# Binding-loop mutations in a nanobody against a bacterial plasmid stabilization protein

The target was a bacterial plasmid stabilization protein, possibly a single domain of it: MNIVLHKDFIKAYKKLRSAQREKFKERRNLFLENPFHPILHNHSLQGRFYGYRSINVAGDLRVIYKMISEDTCLFVTIDTHSNLYQ

The starting binder was a nanobody, numbered sequentially along the chain shown: QVQLQESGGGLVAAGGSLRLSCAASGNIDDFATMGWYRQAPGKERELVASILLDGSPDYADSVKGRFTISRDNAKNTVYLAMASLKPEDTAVYYCAASDFAIITPSGHLRIGADYWGQGTQVTVSS

Co-folded model of the target and the binder:
């Protein structure tokens, strides 16, 4: 699995606290091994994020992504659940 | 328009040091990745070092431990500090930048390379 990080993801990532960035790296490595590992709570999204998926990083923090090919995904943003659904 | 300008190349004896600079005309906070490629005569351009917006670096195995990449967002500049230089480091060094980054299956960071500088020559004499 290749992960393309969109510039919007990286801008959001830069705003995270150091502990949140370290947790993302841990969950990213887990995602590379098994995208559907139970702790990630990987699921399809509805509404304005139709066609995207979500994975959990820590607490309320989510990564929004989609598959762009069989072996490549695009991480489009990282944010709290509350901010994503404003 | 984004422009990247390299400087700091030159002739140096083996074992010596150089520091390359890459100045951007735009705000480098808009780039997901920046870094350095090099191309020796008759060879393909290869990735040397890359740096993510948060300062996280990645290096080619051939330069790990000898080269250091850094990013000064206040000066819109990326640096490549090169130490313990070898004749095989002789190449044209290109600054590169992209709006996105790629994480490989092994977890390595790669540049998308949307923007390129003109290159600066580094020559290491034996």

Both the structures and the effects described here were computed, with each variant judged at its modelled interface; nothing was measured.

## The CDR3 tip and the CDR2 loop

The first candidate combined two CDR3 mutations, S106R/I111F. In the starting design, neither S106 nor I111 had a steady contact with the target. The S106R/I111F variant probably bound about as strongly as the baseline, according to the prediction, so the starting design was retained. R106 and F111 also found no steady partner. A new contact between the binder's A32 and the target's K7 brought no clear gain.

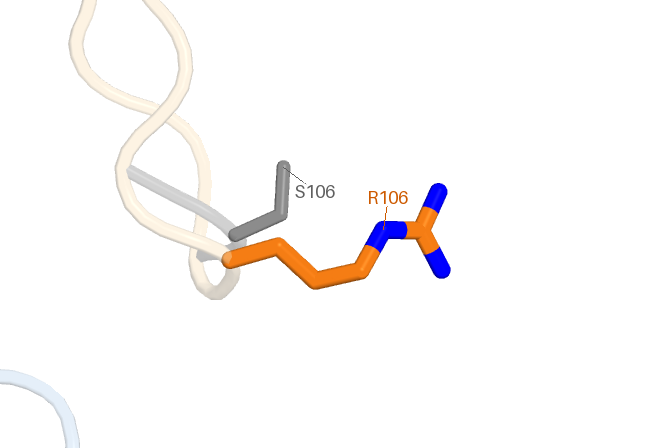
Close-up of S106R, with the old side chain in gray, the new one in orange and the target in blue; no target residue is close enough to be drawn. The close-ups each come from a single predicted structure, whose polar contacts are dashed; a bond that most other predictions lack is treated as absent in the text.

The next candidate carried S56D in CDR2. S56 had made only slight contact with the target's K25. Should the binder carry S56D, its affinity for the target was predicted to rise by a large margin, and this variant became the baseline. D56 hydrogen-bonded to Y13 and formed salt bridges with R21 and K25, although it also lay near the like-charged E22. The likely reason is charge: an acidic side chain suits this largely basic patch. Elsewhere, the binder's D30 gained a salt bridge with K14.

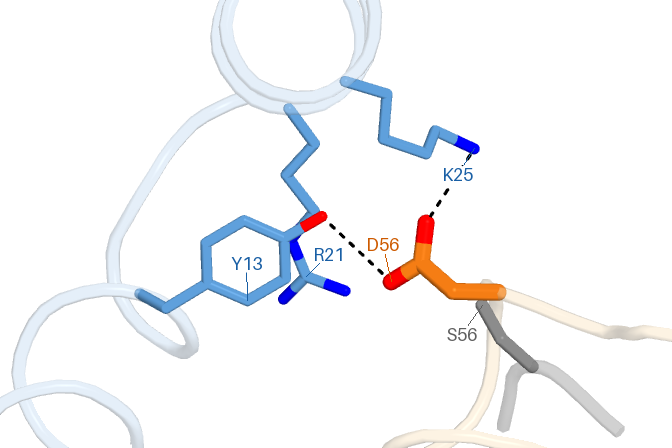
Close-up of S56D with the target's Y13, R21 and K25.

T104R was then tried in CDR3. T104 had lain lightly against the target's M1, N2 and L32. If T104R went ahead, the baseline was predicted to remain much the better binder, so S56D was kept. R104 gained a hydrogen bond to N2, and D29 a salt bridge with K7, but the salt bridge between D30 and K14 disappeared. These mixed changes do not account for so large a drop.

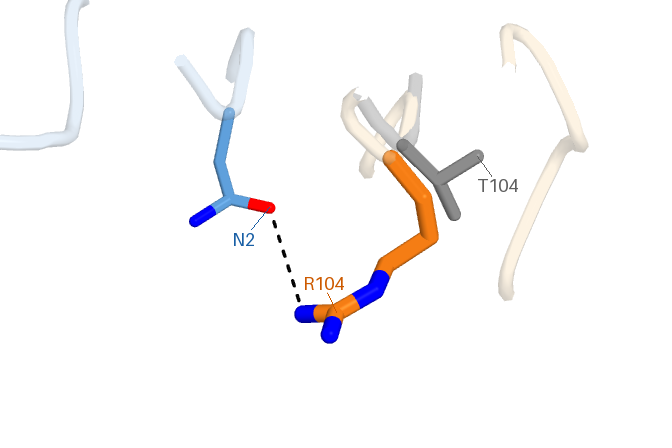
Close-up of T104R with the target's N2.

Two neighboring CDR2 residues changed together in L53F/D54N. L53 had packed against the target's I10, Y13 and K14, while D54 had formed a salt bridge with R21. Against the target, the L53F/D54N form was predicted to perform far worse than the baseline, which stayed in place. F53 kept I10 and K14 but lost Y13, and N54 only grazed Y13 and R21. Asparagine has no charge to pair with R21, which may have contributed, though the two mutations were not separated.

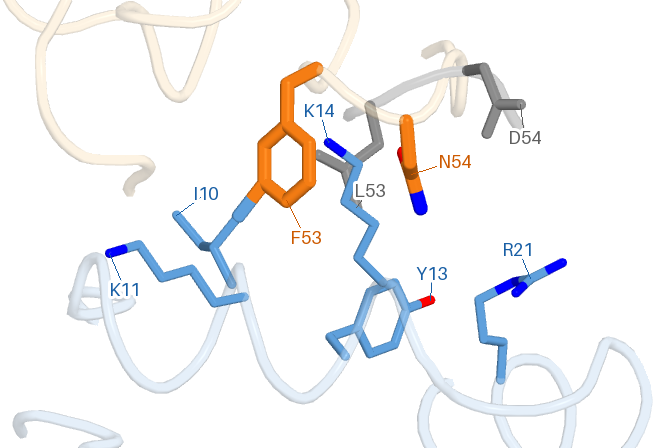
Close-up of L53F/D54N with the target's I10, K11, Y13, K14 and R21.

## The CDR3 stretch along the target's first strand

Four mutations were combined in L53Y/A101W/I103A/G107Q. L53 had its CDR2 contacts with I10, Y13 and K14. In CDR3, the backbones of A101 and I103 had hydrogen-bonded to those of the target's L5 and I3; A101 also packed against L5, and I103 against I3, L5 and R28. G107 had only brushed R28, N29 and L32. It was the L53Y/A101W/I103A/G107Q variant whose binding was assessed here, and that binding was predicted to be far weaker than the baseline's. The baseline was unchanged. The model gave no reliable placement for the new residues, so their contacts cannot be read, nor can the loss be assigned to any one of them.

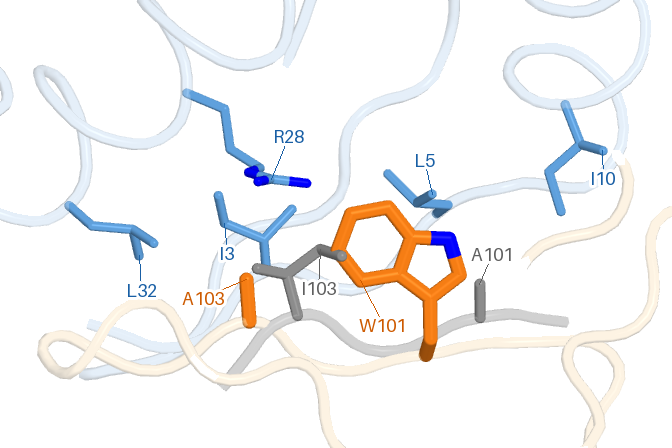
Close-up of I103A and A101W with the target's I3, L5, I10, R28 and L32.

D30Q/P105W paired a CDR1 mutation with one in CDR3. D30 had formed a salt bridge with the target's K14, and P105 had packed against M1 and N2. D30Q/P105W was expected to render the binder far less potent than the baseline, which was kept. Neither new side chain was placed with confidence. Glutamine cannot replace an aspartate's charge opposite K14, a plausible part of the loss, but the effect of tryptophan could not be isolated.

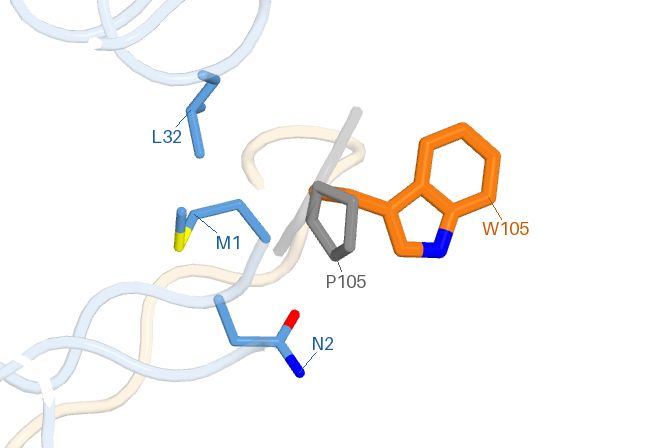
Close-up of P105W with the target's M1, N2 and L32.

Position 104 was revisited with T104V, which replaced the same light contacts with M1, N2 and L32. The T104V variant probably bound less strongly than the baseline, by prediction, and was not carried forward. V104 touched the same three residues just as lightly. The loss may instead reflect changes elsewhere: D30 lost its salt bridge with K14, I103 its packing on I3, and P105 its packing on N2.

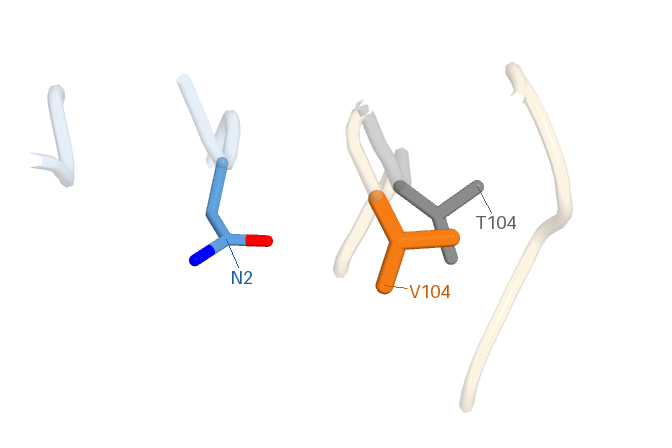
Close-up of T104V with the target's N2.

I103L tested a key CDR3 position alone. I103 had paired with I3 through its backbone and packed against I3, L5 and R28. Should the binder carry I103L, its affinity for the target was predicted to fall sharply, so I103 was retained. No dependable pose was obtained for L103. Leucine is as hydrophobic as isoleucine but differently branched, so the site may be sensitive to side-chain shape.

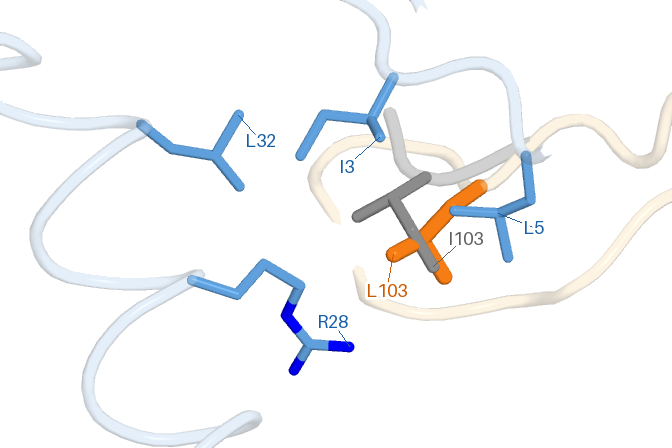
Close-up of I103L with the target's I3, L5, R28 and L32.

A32V/I102L joined CDR1 and CDR3 mutations. A32 had packed against the target's I10, and I102 had barely reached I3. If A32V/I102L went ahead, the baseline was predicted to be by far the better binder, and it stayed. V32 still packed against I10, while L102 lightly touched N2, I3 and V4. However, D30 lost its salt bridge with K14 and D56 its hydrogen bond to Y13. Losing these polar contacts may have outweighed the small gain, but which mutation caused the shift is unknown.

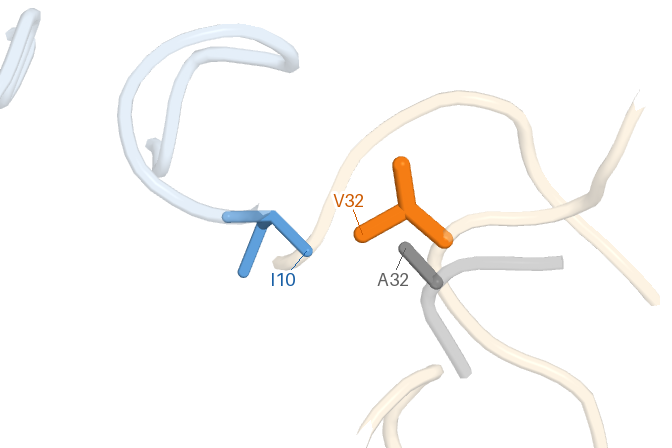
Close-up of A32V with the target's I10.

## CDR2 and CDR3 combinations

L53W/D54G/P105L/G107S changed four contacting positions. L53 had packed against I10, Y13 and K14; D54 had paired with R21; P105 had packed against M1 and N2; and G107 had made slight contact with R28, N29 and L32. Against the target, the L53W/D54G/P105L/G107S form was predicted to perform far worse than the baseline, which was left unchanged. The new residues had no trustworthy placement. Glycine cannot supply the charge that D54 offered R21, but this was only one of four simultaneous changes.

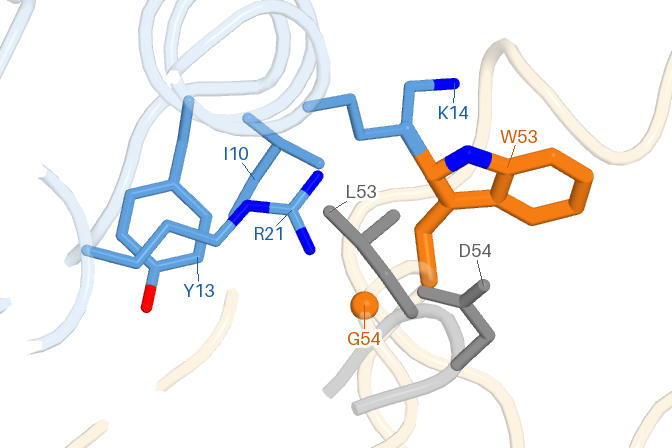
Close-up of L53W/D54G with the target's I10, Y13, K14 and R21.

D56N/G107E returned to the acidic CDR2 position. D56 had hydrogen-bonded to Y13 and formed salt bridges with R21 and K25, while G107 had only light contacts with R28, N29 and L32. It was the D56N/G107E variant whose binding was assessed next, and that binding was predicted to be far weaker than the baseline's. D56 and G107 were therefore kept. The variant's pose was uncertain, but asparagine's lack of charge would be expected to remove both salt bridges. Any share due to E107 remained unresolved.

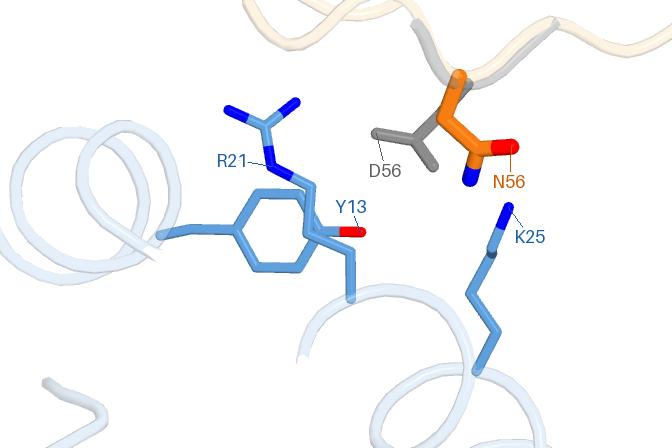
Close-up of D56N, with the variant laid onto the earlier design's pose, and the target's Y13, R21 and K25.

I103D placed an acid where I103 had packed against I3, L5 and R28 and paired with I3 through its backbone. I103D was expected to render the binder far less potent than the baseline, which was retained. D103 had no confident placement. The likely problem is polarity: a charged side chain is poorly suited to a site lined by I3 and L5, even with R28 nearby.

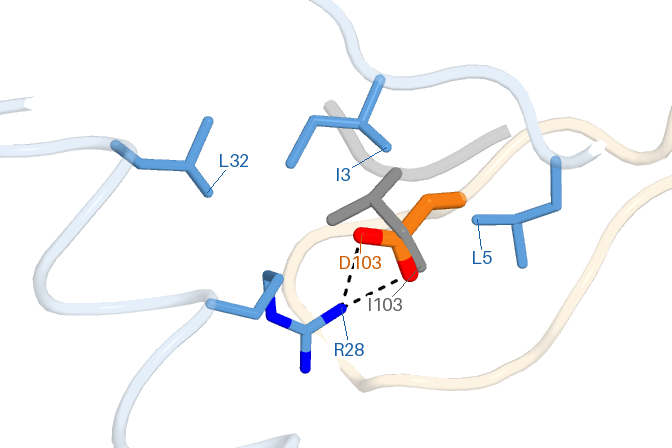
Close-up of I103D with the target's I3, L5, R28 and L32.

D56N appeared again in D56N/I102V. D56 had the same polar contacts with Y13, R21 and K25, and I102 barely touched I3. The D56N/I102V variant probably bound less strongly than the baseline, by prediction, and was set aside. N56 had no steady target contact, while V102 lightly touched N2, I3 and V4. D54 gained a salt bridge with K25, and the backbones of D29 and F31 hydrogen-bonded to K14. These gains apparently did not compensate for the lost charge at position 56, although I102V may also have played a part.

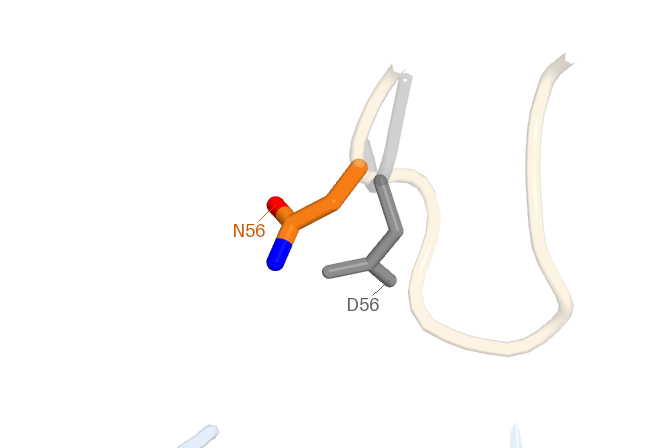
Close-up of D56N, with the old binder laid onto the new pose; no target residue is close enough to be drawn.

F100L/G107L changed two CDR3 positions. F100 had lightly touched the target's L5 and I10, and G107 had grazed R28, N29 and L32. Should the binder carry F100L/G107L, its affinity for the target was predicted to fall by a wide margin, so the baseline stood. L100 packed against V4 and H6, and L107 kept the glycine's light contacts. Yet D56 lost its hydrogen bond to and packing on Y13, a possible reason for the decline.

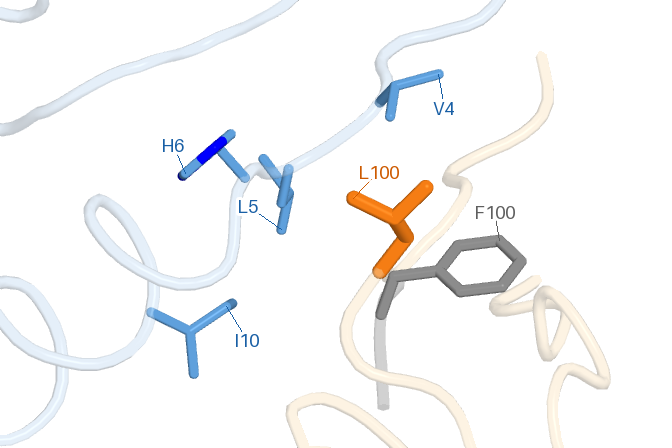
Close-up of F100L with the target's V4, L5, H6 and I10.

L53S/D54A/F100Y/I111M altered both loops. L53 had packed against I10, Y13 and K14, D54 had paired with R21, F100 had made light contact with L5 and I10, and I111 had touched nothing steadily. If L53S/D54A/F100Y/I111M went ahead, the baseline was predicted to be outperformed, and this variant replaced it. S53 made only slight contact, A54 packed against Y13 and K14, and Y100 packed against V4 and H6. M111 stayed clear of the target. D29 replaced D30 as K14's salt-bridge partner. The aromatic, partly polar Y100 may suit V4 and H6, but no single mutation can be credited.

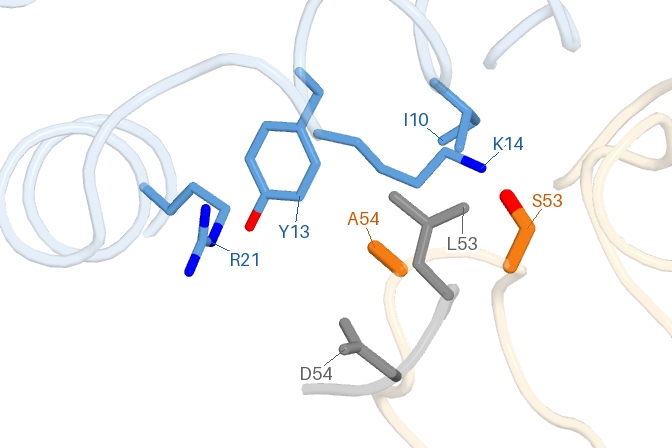
Close-up of L53S/D54A with the target's I10, Y13, K14 and R21.

T33I/T104R was built on that new baseline. T33 had no steady target contact, and T104 lightly touched M1, N2 and L32. Against the target, the T33I/T104R form was predicted to perform better than the baseline and took its place. I33 still lacked a steady contact, while R104 hydrogen-bonded to N2. That bond had also accompanied T104R in the earlier, much weaker prediction, so it cannot explain the gain alone; the changed background or T33I may have mattered.

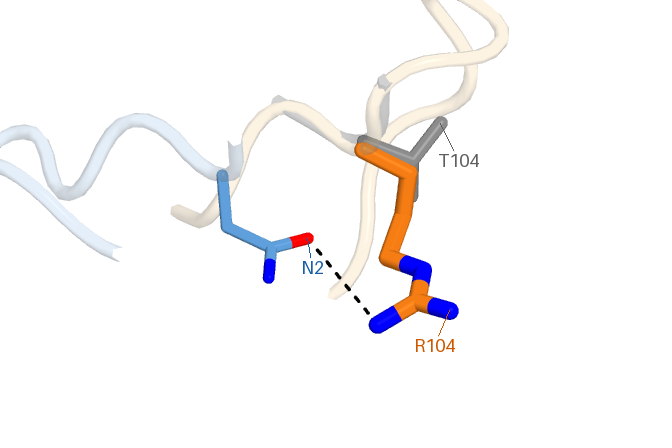
Close-up of T104R with the target's N2.

S53G trimmed a CDR2 side chain that had only brushed I10 and K14. It was the S53G variant whose binding was assessed here, and that binding was predicted to be about on par with the baseline's. S53 was kept. G53 made the same slight contacts, suggesting that the serine side chain contributed little.

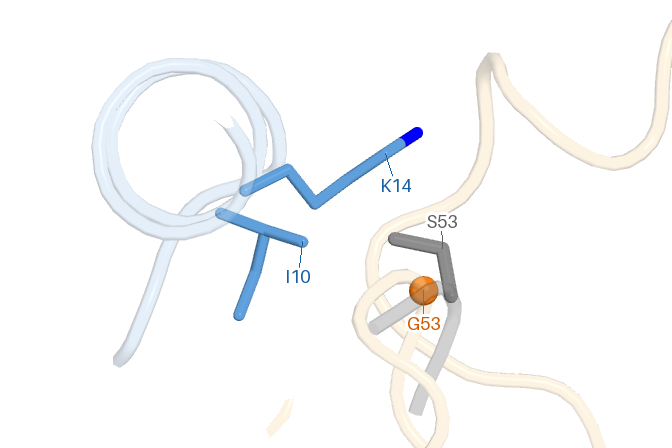
Close-up of S53G with the target's I10 and K14.

R110A changed a CDR3 residue without a steady target contact. R110A was expected to leave the binder about as potent as the baseline, which remained unchanged. A110 also made no steady contact, consistent with a position outside the working interface.

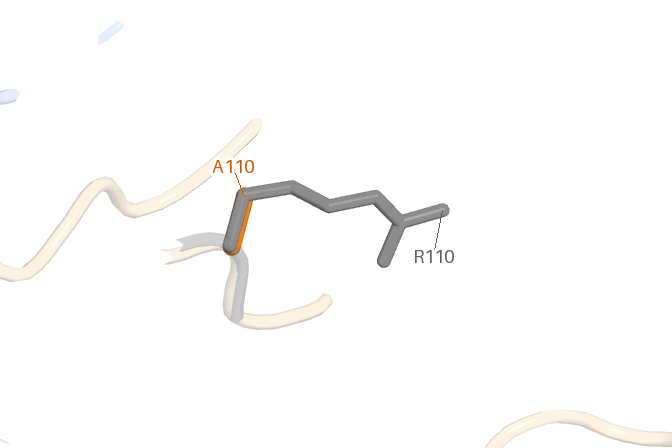
Close-up of R110A; no target residue is close enough to be drawn.

The overall best was therefore the T33I/T104R variant, which also carried S56D and L53S/D54A/F100Y/I111M. It was predicted to bind far better than the starting design: QVQLQESGGGLVAAGGSLRLSCAASGNIDDFAIMGWYRQAPGKERELVASILSAGDPDYADSVKGRFTISRDNAKNTVYLAMASLKPEDTAVYYCAASDYAIIRPSGHLRMGADYWGQGTQVTVSS

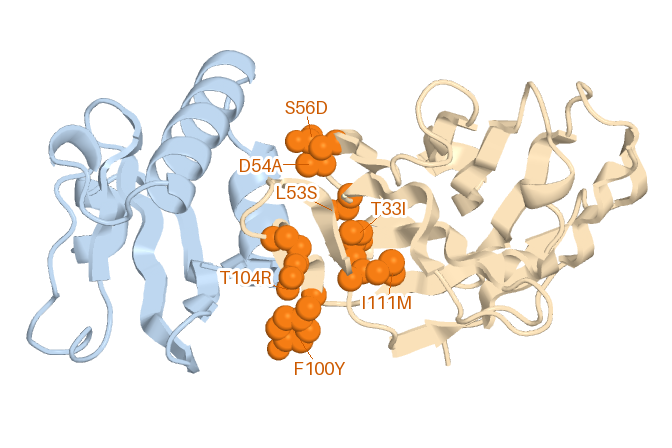
The whole final complex, with the target in pale blue, the binder in pale orange and the side chains that differ from the start as orange spheres.

## What this target wants from a binder

The predictions favor acidic side chains facing the target's basic residues. D56 is the clearest case: S56D alone brought a large predicted gain, and both combinations containing D56N lost ground. In the final model D56 paired with K25, D29 with K14, and D99 with K7, although D29 and D99 were never mutated.

Along the target's first strand, they favor keeping I103, whose backbone pairs with I3 and whose side chain packs on L5 and R28. Leucine and aspartate each brought a large predicted loss there, and alanine fell within a losing combination. A101 also pairs through its backbone, with L5, and is best left small on the limited evidence of one combined trial. Y100 packs on V4 and H6, but its benefit was not isolated.

Other lessons are more tentative. Bulky aromatics at position 53 appeared only in losing combinations, while serine and glycine were predicted to be equivalent. Replacements of P105 and G107 also accompanied losses, always with other mutations, so caution is warranted there. R104 can reach N2, but its value depended on the background. Positions without steady target contact, such as 106 and 110, offered little predicted leverage.